Fitting a nanobody to a DUF1330 domain-containing protein

How does a binder cover a surface that is partly greasy and partly charged? Burying nonpolar groups is generally favorable, but taking water away from a charged group has a cost that a polar partner must repay. Our target, a DUF1330 domain-containing protein from Alphaproteobacteria, presents both kinds of group across a site made of helices, strands and a loop. The binder is a nanobody of 121 residues. All structures and outcomes here come from computation, and none from measurement.

Target sequence: MSVMQKHDLEKYAEYSAQGFVSLNGIECEVIVGEGIELLEGAPPGSSVVIIRFPDNDAAMRWYRSEAYQKAIPMRHAAADTAFVLHFTDNK

Starting nanobody: QVQLVESGGGLVQAGGSLRLSCAASGFTYPIVAVYWYRQAPGKEREWVAAISIRNSITRYADSVKGRFTISRDNAKNTVYLQMNSLKPEDTAVYYCNVFTSDDDDDVEKYWGQGTQVTVSA

Here is the predicted structure of the unmutated complex.
Amino acid sequence: MSVMQKHDLEKYAEYSAQGFVSLNGIECEVIVGEGIELLEGAPPGSSVVIIRFPDNDAAMRWYRSEAYQKAIPMRHAAADTAFVLHFTDNK
Amino acid sequence: QVQLVESGGGLVQAGGSLRLSCAASGFTYPIVAVYWYRQAPGKEREWVAAISIRNSITRYADSVKGRFTISRDNAKNTVYLQMNSLKPEDTAVYYCNVFTSDDDDDVEKYWGQGTQVTVSA
């Protein structure tokens, strides 16, 4: 899960394209939210991406993959990243 | 030879519709995403819509949500922007921005030359 504030939409498009390429051949669900409405607390950003993987190892293999790691500088150039979280579904 | 051509622009009355096409040819590597931008005279270029090809995830700017639809013809390597309920403020040059992915998962971007859309009151 990541939350960010975009400040360069054209550079963000480059990151987004690279990010989706890094998911090729990986089983996952991608949820993209724009225009986050803050119901309580301080606003962390206006954009959210959630990716659900089949297990924790799959998520970490993707995050640490060469294909995704080369996208991270593009994200940093295009947006202020509030956080990137990895967590397990408690079921 | 790589070629990216927008078409379908023109003059239309407010409330009318246009369908823009972004046709790609000569690309060695597959297209993975397409973005539409527009630029009115004296204004900054603004994002309009996007499609991520593999996932068919579509996104829209708030100003066009519910009026514009981005789609792809899988057989023709062409992306469309259907623009309905057009308003004078939609008047701009519309550009498609195409991303490809090579064998090393490196993304490259390409811009079209633009197509003029004019919406009269």
């Amino acid at each position: 899960m990541s939350v960010m504030q975009k400040h360069d939409l054209e550079k963000y498009a480059e990151y987004s394209a690279q990010g989706f390429v890094s998911l090729n051949g990986i089983e996952c669900e991608v949820i993209v939210g724009e225009g986050i409405e803050l119901l309580e607390g301080a606003p962390p950003g206006s954009s959210v991406v959630i990716i659900r993987f089949p297990d924790n190892d799959a998520a970490m293999r993707w995050y640490r993959s060469e294909a995704y790691q080369k996208a991270i500088p593009m994200r940093h150039a295009a947006a202020d990243t509030a956080f990137v979280l990895h967590f397990t579904d408690n079921k | 030879q790589v070629q990216l051509v927008e078409s379908g622009g023109g003059l239309v009355q407010a409330g009318g519709s246009l369908r823009l096409s972004c046709a790609a040819s000569g690309f060695t590597y597959p297209i993975v995403a397409v973005y539409w931008y527009r630029q009115a005279p004296g204004k900054e270029r603004e994002w309009v819509a996007a499609i991520s090809i593999r996932n068919s995830i579509t996104r829209y700017a708030d100003s066009v949500k519910g009026r514009f639809t981005i789609s792809r013809d899988n057989a023709k390597n062409t992306v469309y922007l259907q623009m309905n309920s057009l308003k004078p403020e939609d008047t701009a040059v519309y550009y498609c921005n195409v991303f490809t992915s090579d064998d090393d998962d490196d993304v490259e971007k390409y811009w079209g030359q633009g197509t003029q859309v004019t919406v009269s009151a």

Numbering is sequential along each chain and follows no antibody scheme. At the start, the binder's CDR2 loop sits over target F20 and V30, CDR3 runs along the target helix from A13 to V21 and reaches target K70, and framework residues Y37, R45 and W111 meet target E10. Substitutions are always in the binder, and each mutant is made from the running best and compared with it.

We begin with A33I+D105Q+D106Y. Binder A33 grazes target A17, D105 makes backbone hydrogen bonds with target Q18 and K70 and rests against target V21, and D106 forms a salt bridge with that same lysine. The combination compromises predicted affinity and is dropped. No reliable binding arrangement emerges, so we have no new contacts to inspect. Removing acids near a lysine may hurt, but no single substitution can be blamed.

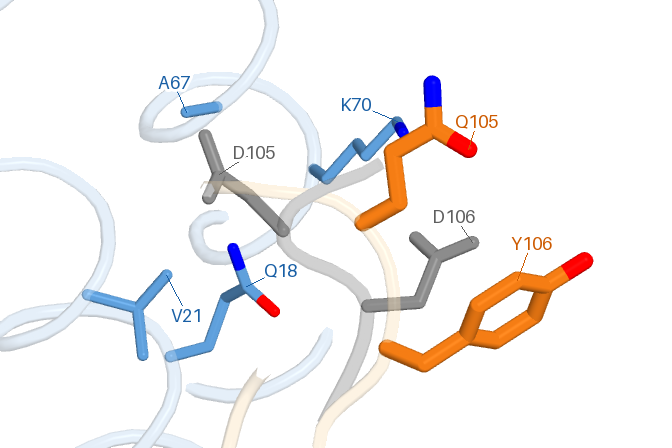
D105Q and D106Y near target Q18, V21, A67 and K70, with old side chains in gray, new ones in orange and target residues in blue. Dashes in these pictures mark polar contacts in a single prediction; the text follows the consensus of the predictions, so the two can differ.

F99M replaces a CDR3 ring that lies against target A13, E14 and A17. Basically, F99M pushes predicted binding far downward, and the nanobody can no longer be placed with confidence. Alanines leave a shallow patch on a helix, which a flat, rigid ring probably covers better than a flexible chain does.

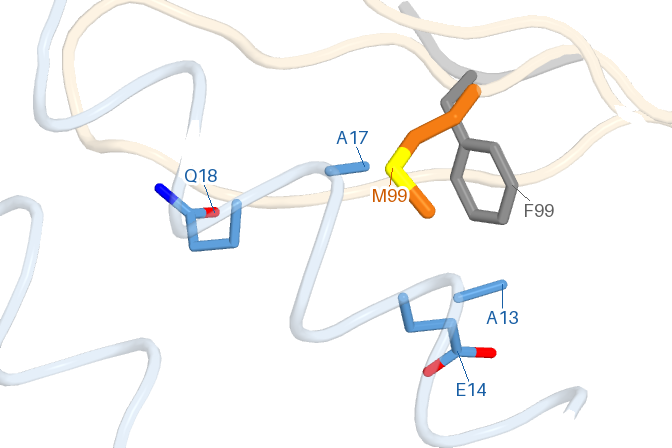
F99M, laid onto the earlier design's pose, beside target A13, E14, A17 and Q18.

N55M+I57F+F99N changes the same ring along with CDR2, where N55 touches target F20 and I57 touches target F20 and V30. This mutant is worth a look, because it severely impairs modelled binding. Its placement is uncertain. Given F99M, losing the ring could be enough to explain this, so we learn little about the CDR2 substitutions.

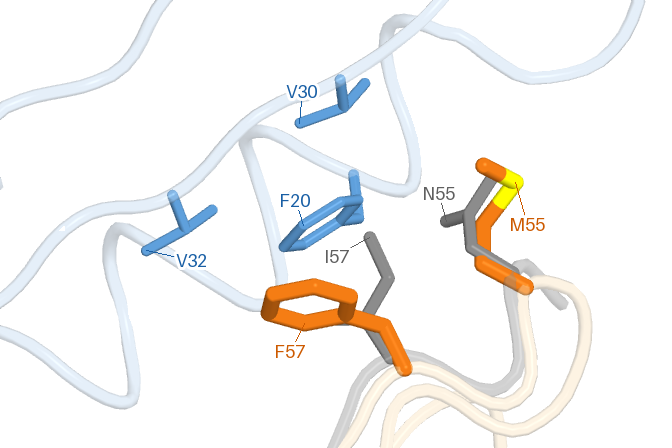
I57F and N55M, superposed on the earlier pose, with target F20, V30 and V32.

K109H alters a CDR3 lysine that leans on target E14 and forms a salt bridge with it. Predicted affinity shows no real departure from the running best, and we keep lysine. Histidine still touches target E14, but the salt bridge is gone, as is the one between binder R59 and target E34. These ion pairs may contribute little, as is common where water competes for the charges.

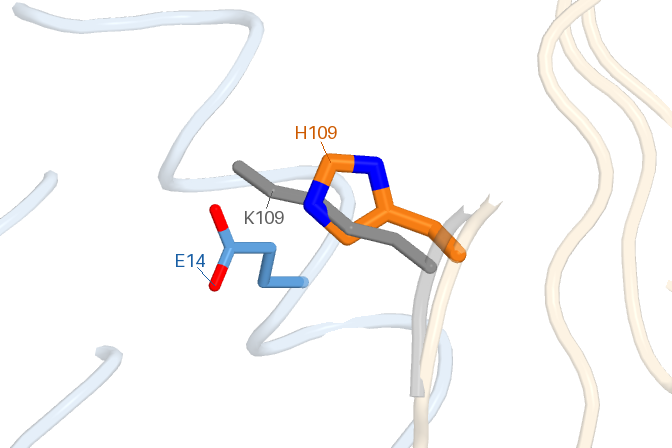
K109H next to target E14.

N55L puts a hydrocarbon in place of the amide resting on target F20. Per the model, N55L probably does not alter affinity, and it is not carried forward. Leucine touches target V30 as well as F20, but the added contact is apparently too modest to matter.

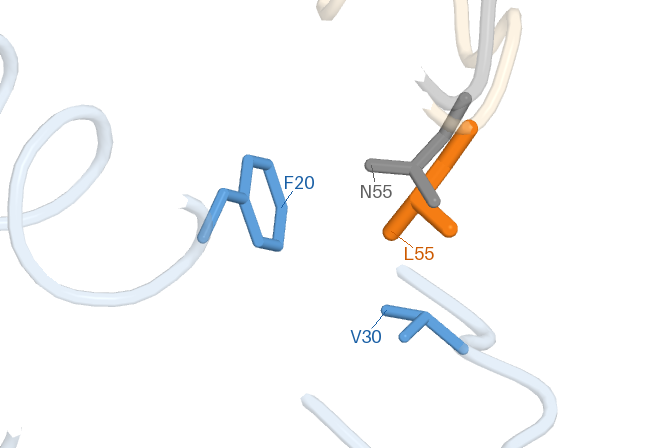
N55L with target F20 and V30.

I57L moves the branch point of the side chain lying against target F20 and V30. The consequence is that predicted binding holds, so isoleucine stays. Leucine retains target F20 but loses V30. Binder R59 also gives up both its salt bridge to target E34 and its closeness to the like charge of target K6, changes that may offset each other.

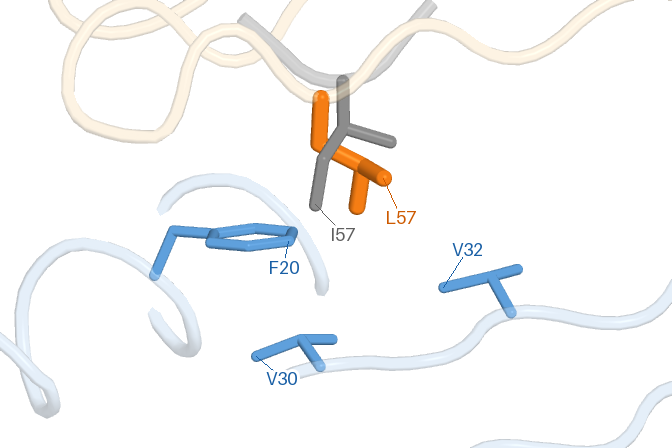
I57L with target F20, V30 and V32.

D104V changes a CDR3 aspartate joined to target K70 by a backbone hydrogen bond. The substitution compromises predicted affinity, and no trustworthy complex results. A backbone contact does not by itself explain a side-chain preference. Perhaps the branched valine disturbs the loop's shape, or the negative charge helps attract the lysine.

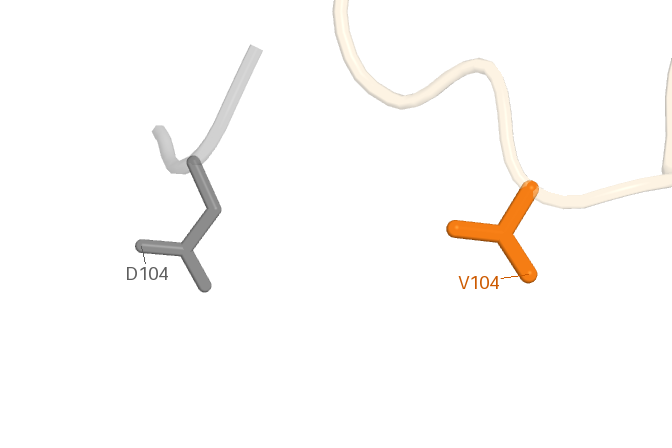
D104V on the earlier pose, with no target residue close enough to draw.

N55F returns to the CDR2 asparagine that touches target F20. Basically, N55F pushes predicted binding upward, and this mutant becomes the running best. The ring contacts target F20, L23, C28 and V30. Around it, binder R54 trades contact with target N24 for hydrogen bonding to the target backbone at I26, binder I57 shifts from target F20 to target V32, and binder W47 meets target L9. Since leucine makes no difference here, the likely lesson is that this patch rewards a broad aromatic surface more than greasiness alone.

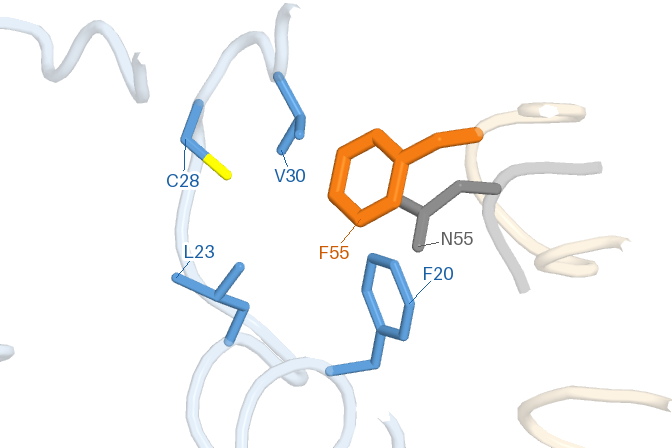
N55F among target F20, L23, C28 and V30.

Now consider Y35R+D106Y+V107I. In CDR1, Y35 touches target A13. In CDR3, D106 pairs with target K70, while V107 lies against target A17, Q18 and V21, with a backbone hydrogen bond to that glutamine. The set deserves a look, because it greatly impairs predicted binding. Without a dependable structure, we can only suspect an ill-placed charge at position 35 or crowding from the larger CDR3 residues.

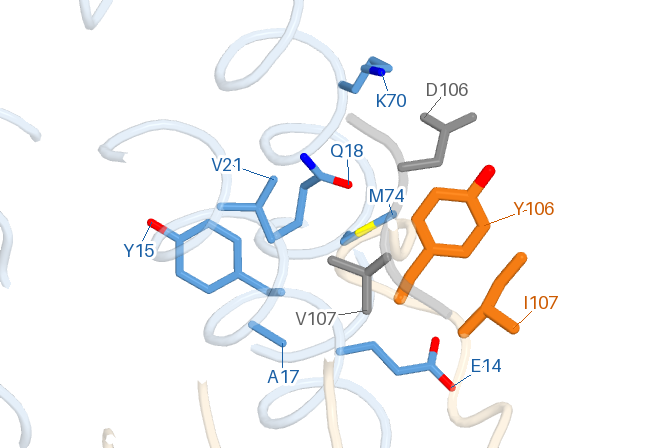
D106Y and V107I, overlaid on the earlier pose, with target residues including A17, Q18, V21 and K70.

F99S exchanges the ring over target A13, E14 and A17 for a small polar group. Predicted affinity shows a steep decline from the running best, and the binding geometry is unresolved. Serine presumably leaves the alanine patch uncovered.

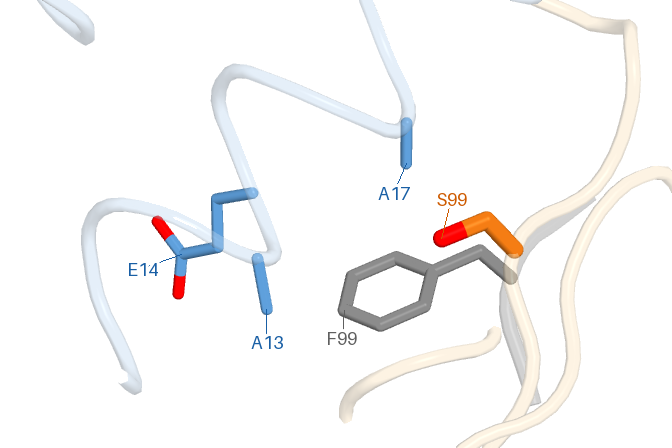
F99S, set onto the earlier pose, opposite target A13, E14 and A17.

R54S+F99I+D105N involves both CDR2 and CDR3. R54 hydrogen bonds to the target backbone at L23 and I26, F99 covers the target helix, and D105 contacts target Q18, V21 and K70. Per the model, this mutant probably lowers affinity a great deal. S54 has no lasting contact, I99 reaches only target A17, and N105 keeps only the backbone bond with target Q18. Although binder Y35 gains hydrogen bonds to the helix, binder Y37 and R45 let go of target E10. The damage appears widespread, and we cannot apportion it.

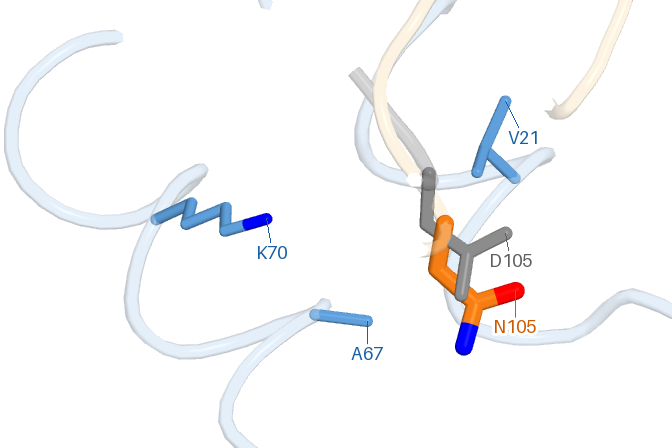
D105N near target V21, A67 and K70.

T58R changes a CDR2 threonine that only brushes target E34. As for the consequences, modelled binding holds, and we retain threonine. The arginine finds no stable partner, which suggests that a nearby opposite charge is not enough to produce a salt bridge.

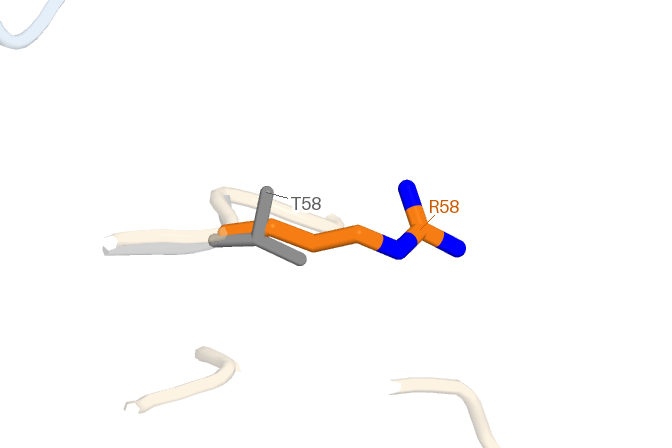
T58R, with no target residue near enough to be shown.

In Y35H+R54Y+R59N, the outgoing Y35 touches target A13, R54 bonds to the backbone of target L23 and I26, and R59 lies against target E34, close to target K6. The combination badly compromises predicted affinity. H35 still touches target A13, but Y54 rests on target N24 without the hydrogen bonds, and N59 scarcely reaches the target. Binder F99 also loses target E14. Arginine is a good donor to backbone carbonyls, so its loss at position 54 is a plausible cause, though no mutant isolates it.

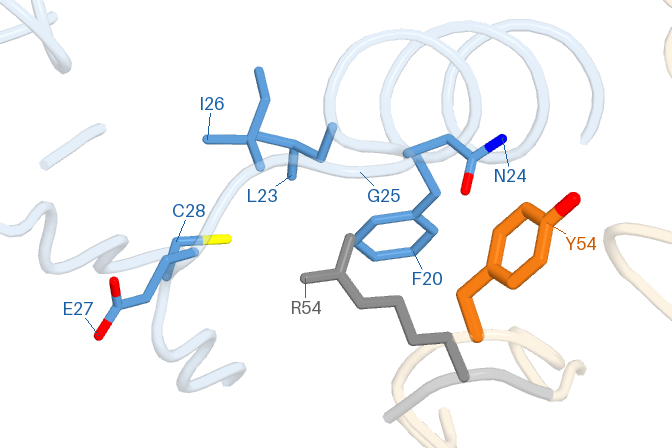
R54Y beside target F20 and the target stretch from L23 to C28.

Y35T+S52I+D106N alters the tyrosine on target A13, a CDR2 serine on target F20, and the aspartate paired with target K70. Put simply, the set pushes predicted binding upward, and it joins N55F in the running best. I52 lies against target F20, while T35 and N106 hardly touch their former partners. Binder I57 regains target F20, R59 meets target Y12, and S101 hydrogen bonds to target N24, although F99 leaves target A13 and the backbone bonds to target K70 disappear. Better nonpolar cover of target F20 is an attractive explanation, but the credit belongs to the set.

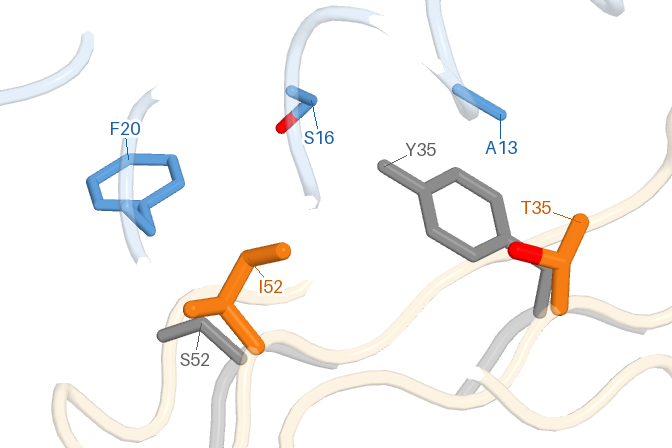
S52I and Y35T with target A13, S16 and F20.

F99L substitutes a branched hydrocarbon for the ring, which now rests on target E14 and A17. F99L is worth a look, because it impairs predicted binding. Leucine only skims target A17, and binder V107 loses that alanine, though binder W47 gains target E10 and A13. As with methionine, being nonpolar seems insufficient without the ring's shape.

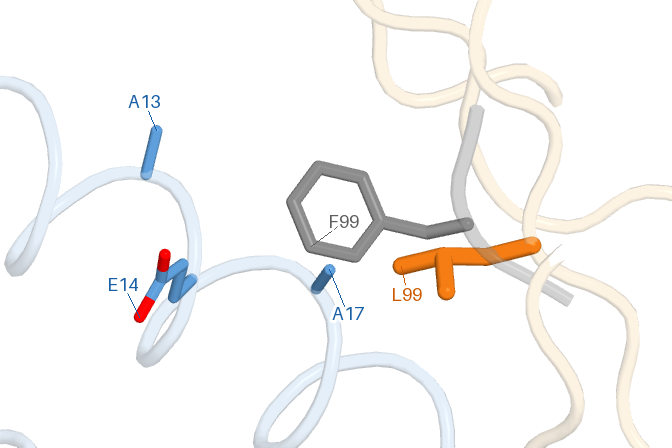
F99L facing target A13, E14 and A17.

I52F enlarges the CDR2 isoleucine that sits against target F20. Predicted affinity shows a decline from the running best. The ring reaches target S16 and A17 as well as F20, but binder I57 loses target V30 and binder S101 loses its bond to target N24. The extra bulk probably wins its own contacts by displacing its neighbors.

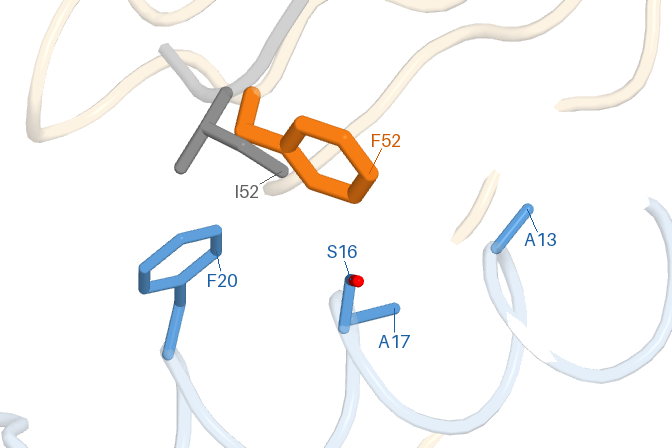
I52F with target A13, S16, A17 and F20.

V107A trims the CDR3 valine lying against target A17, Q18 and V21. Per the model, V107A probably boosts affinity, and it is carried forward. Alanine gives up target V21 but keeps target A17 and Q18, adding a backbone hydrogen bond with the latter. Binder D104 recovers its backbone bond with target K70, while some contacts lapse, including that of binder F55 with target L23. A smaller side chain may let the loop's backbone settle more comfortably against the helix.

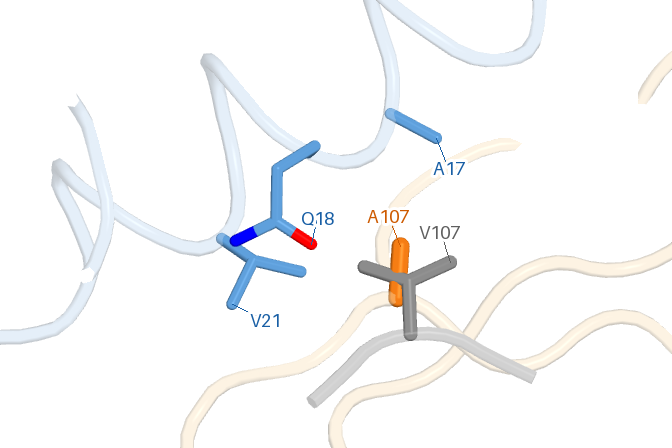
V107A against target A17, Q18 and V21.

The best design overall is therefore Y35T+S52I+N55F+D106N+V107A. It is predicted to bind far better than the starting nanobody, and its interface is modelled with confidence.

Final nanobody: QVQLVESGGGLVQAGGSLRLSCAASGFTYPIVAVTWYRQAPGKEREWVAAIIIRFSITRYADSVKGRFTISRDNAKNTVYLQMNSLKPEDTAVYYCNVFTSDDDDNAEKYWGQGTQVTVSA

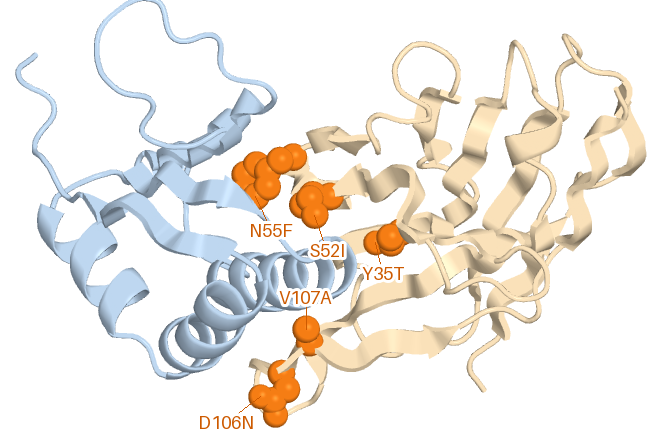
The whole final complex, with the target in pale blue, the binder in pale orange and side chains that differ from the start as orange spheres.

What, then, does this target want? The predictions favor a nonpolar CDR2 cluster around target F20 and V30, with phenylalanine at binder position 55, isoleucine rather than a ring at 52, and isoleucine or leucine at 57. Along the target helix bearing E14, A17 and Q18, they favor phenylalanine at binder position 99 and a small alanine at 107. Polar contacts surround this core in the favored design: binder R54 reaches the target backbone, binder R45 pairs with target E10, and binder D104 and N106 meet target K70. Of these, only D104 is tested alone, and aspartate is preferred to valine.

The predictions argue most strongly against replacing binder F99, and also against extra bulk at position 52. They show little concern for the salt bridge at binder position 109 and no reward for an added charge at 58. Above all, they favor matching each side chain's size and shape to the space available, which means growing at one position and shrinking at another.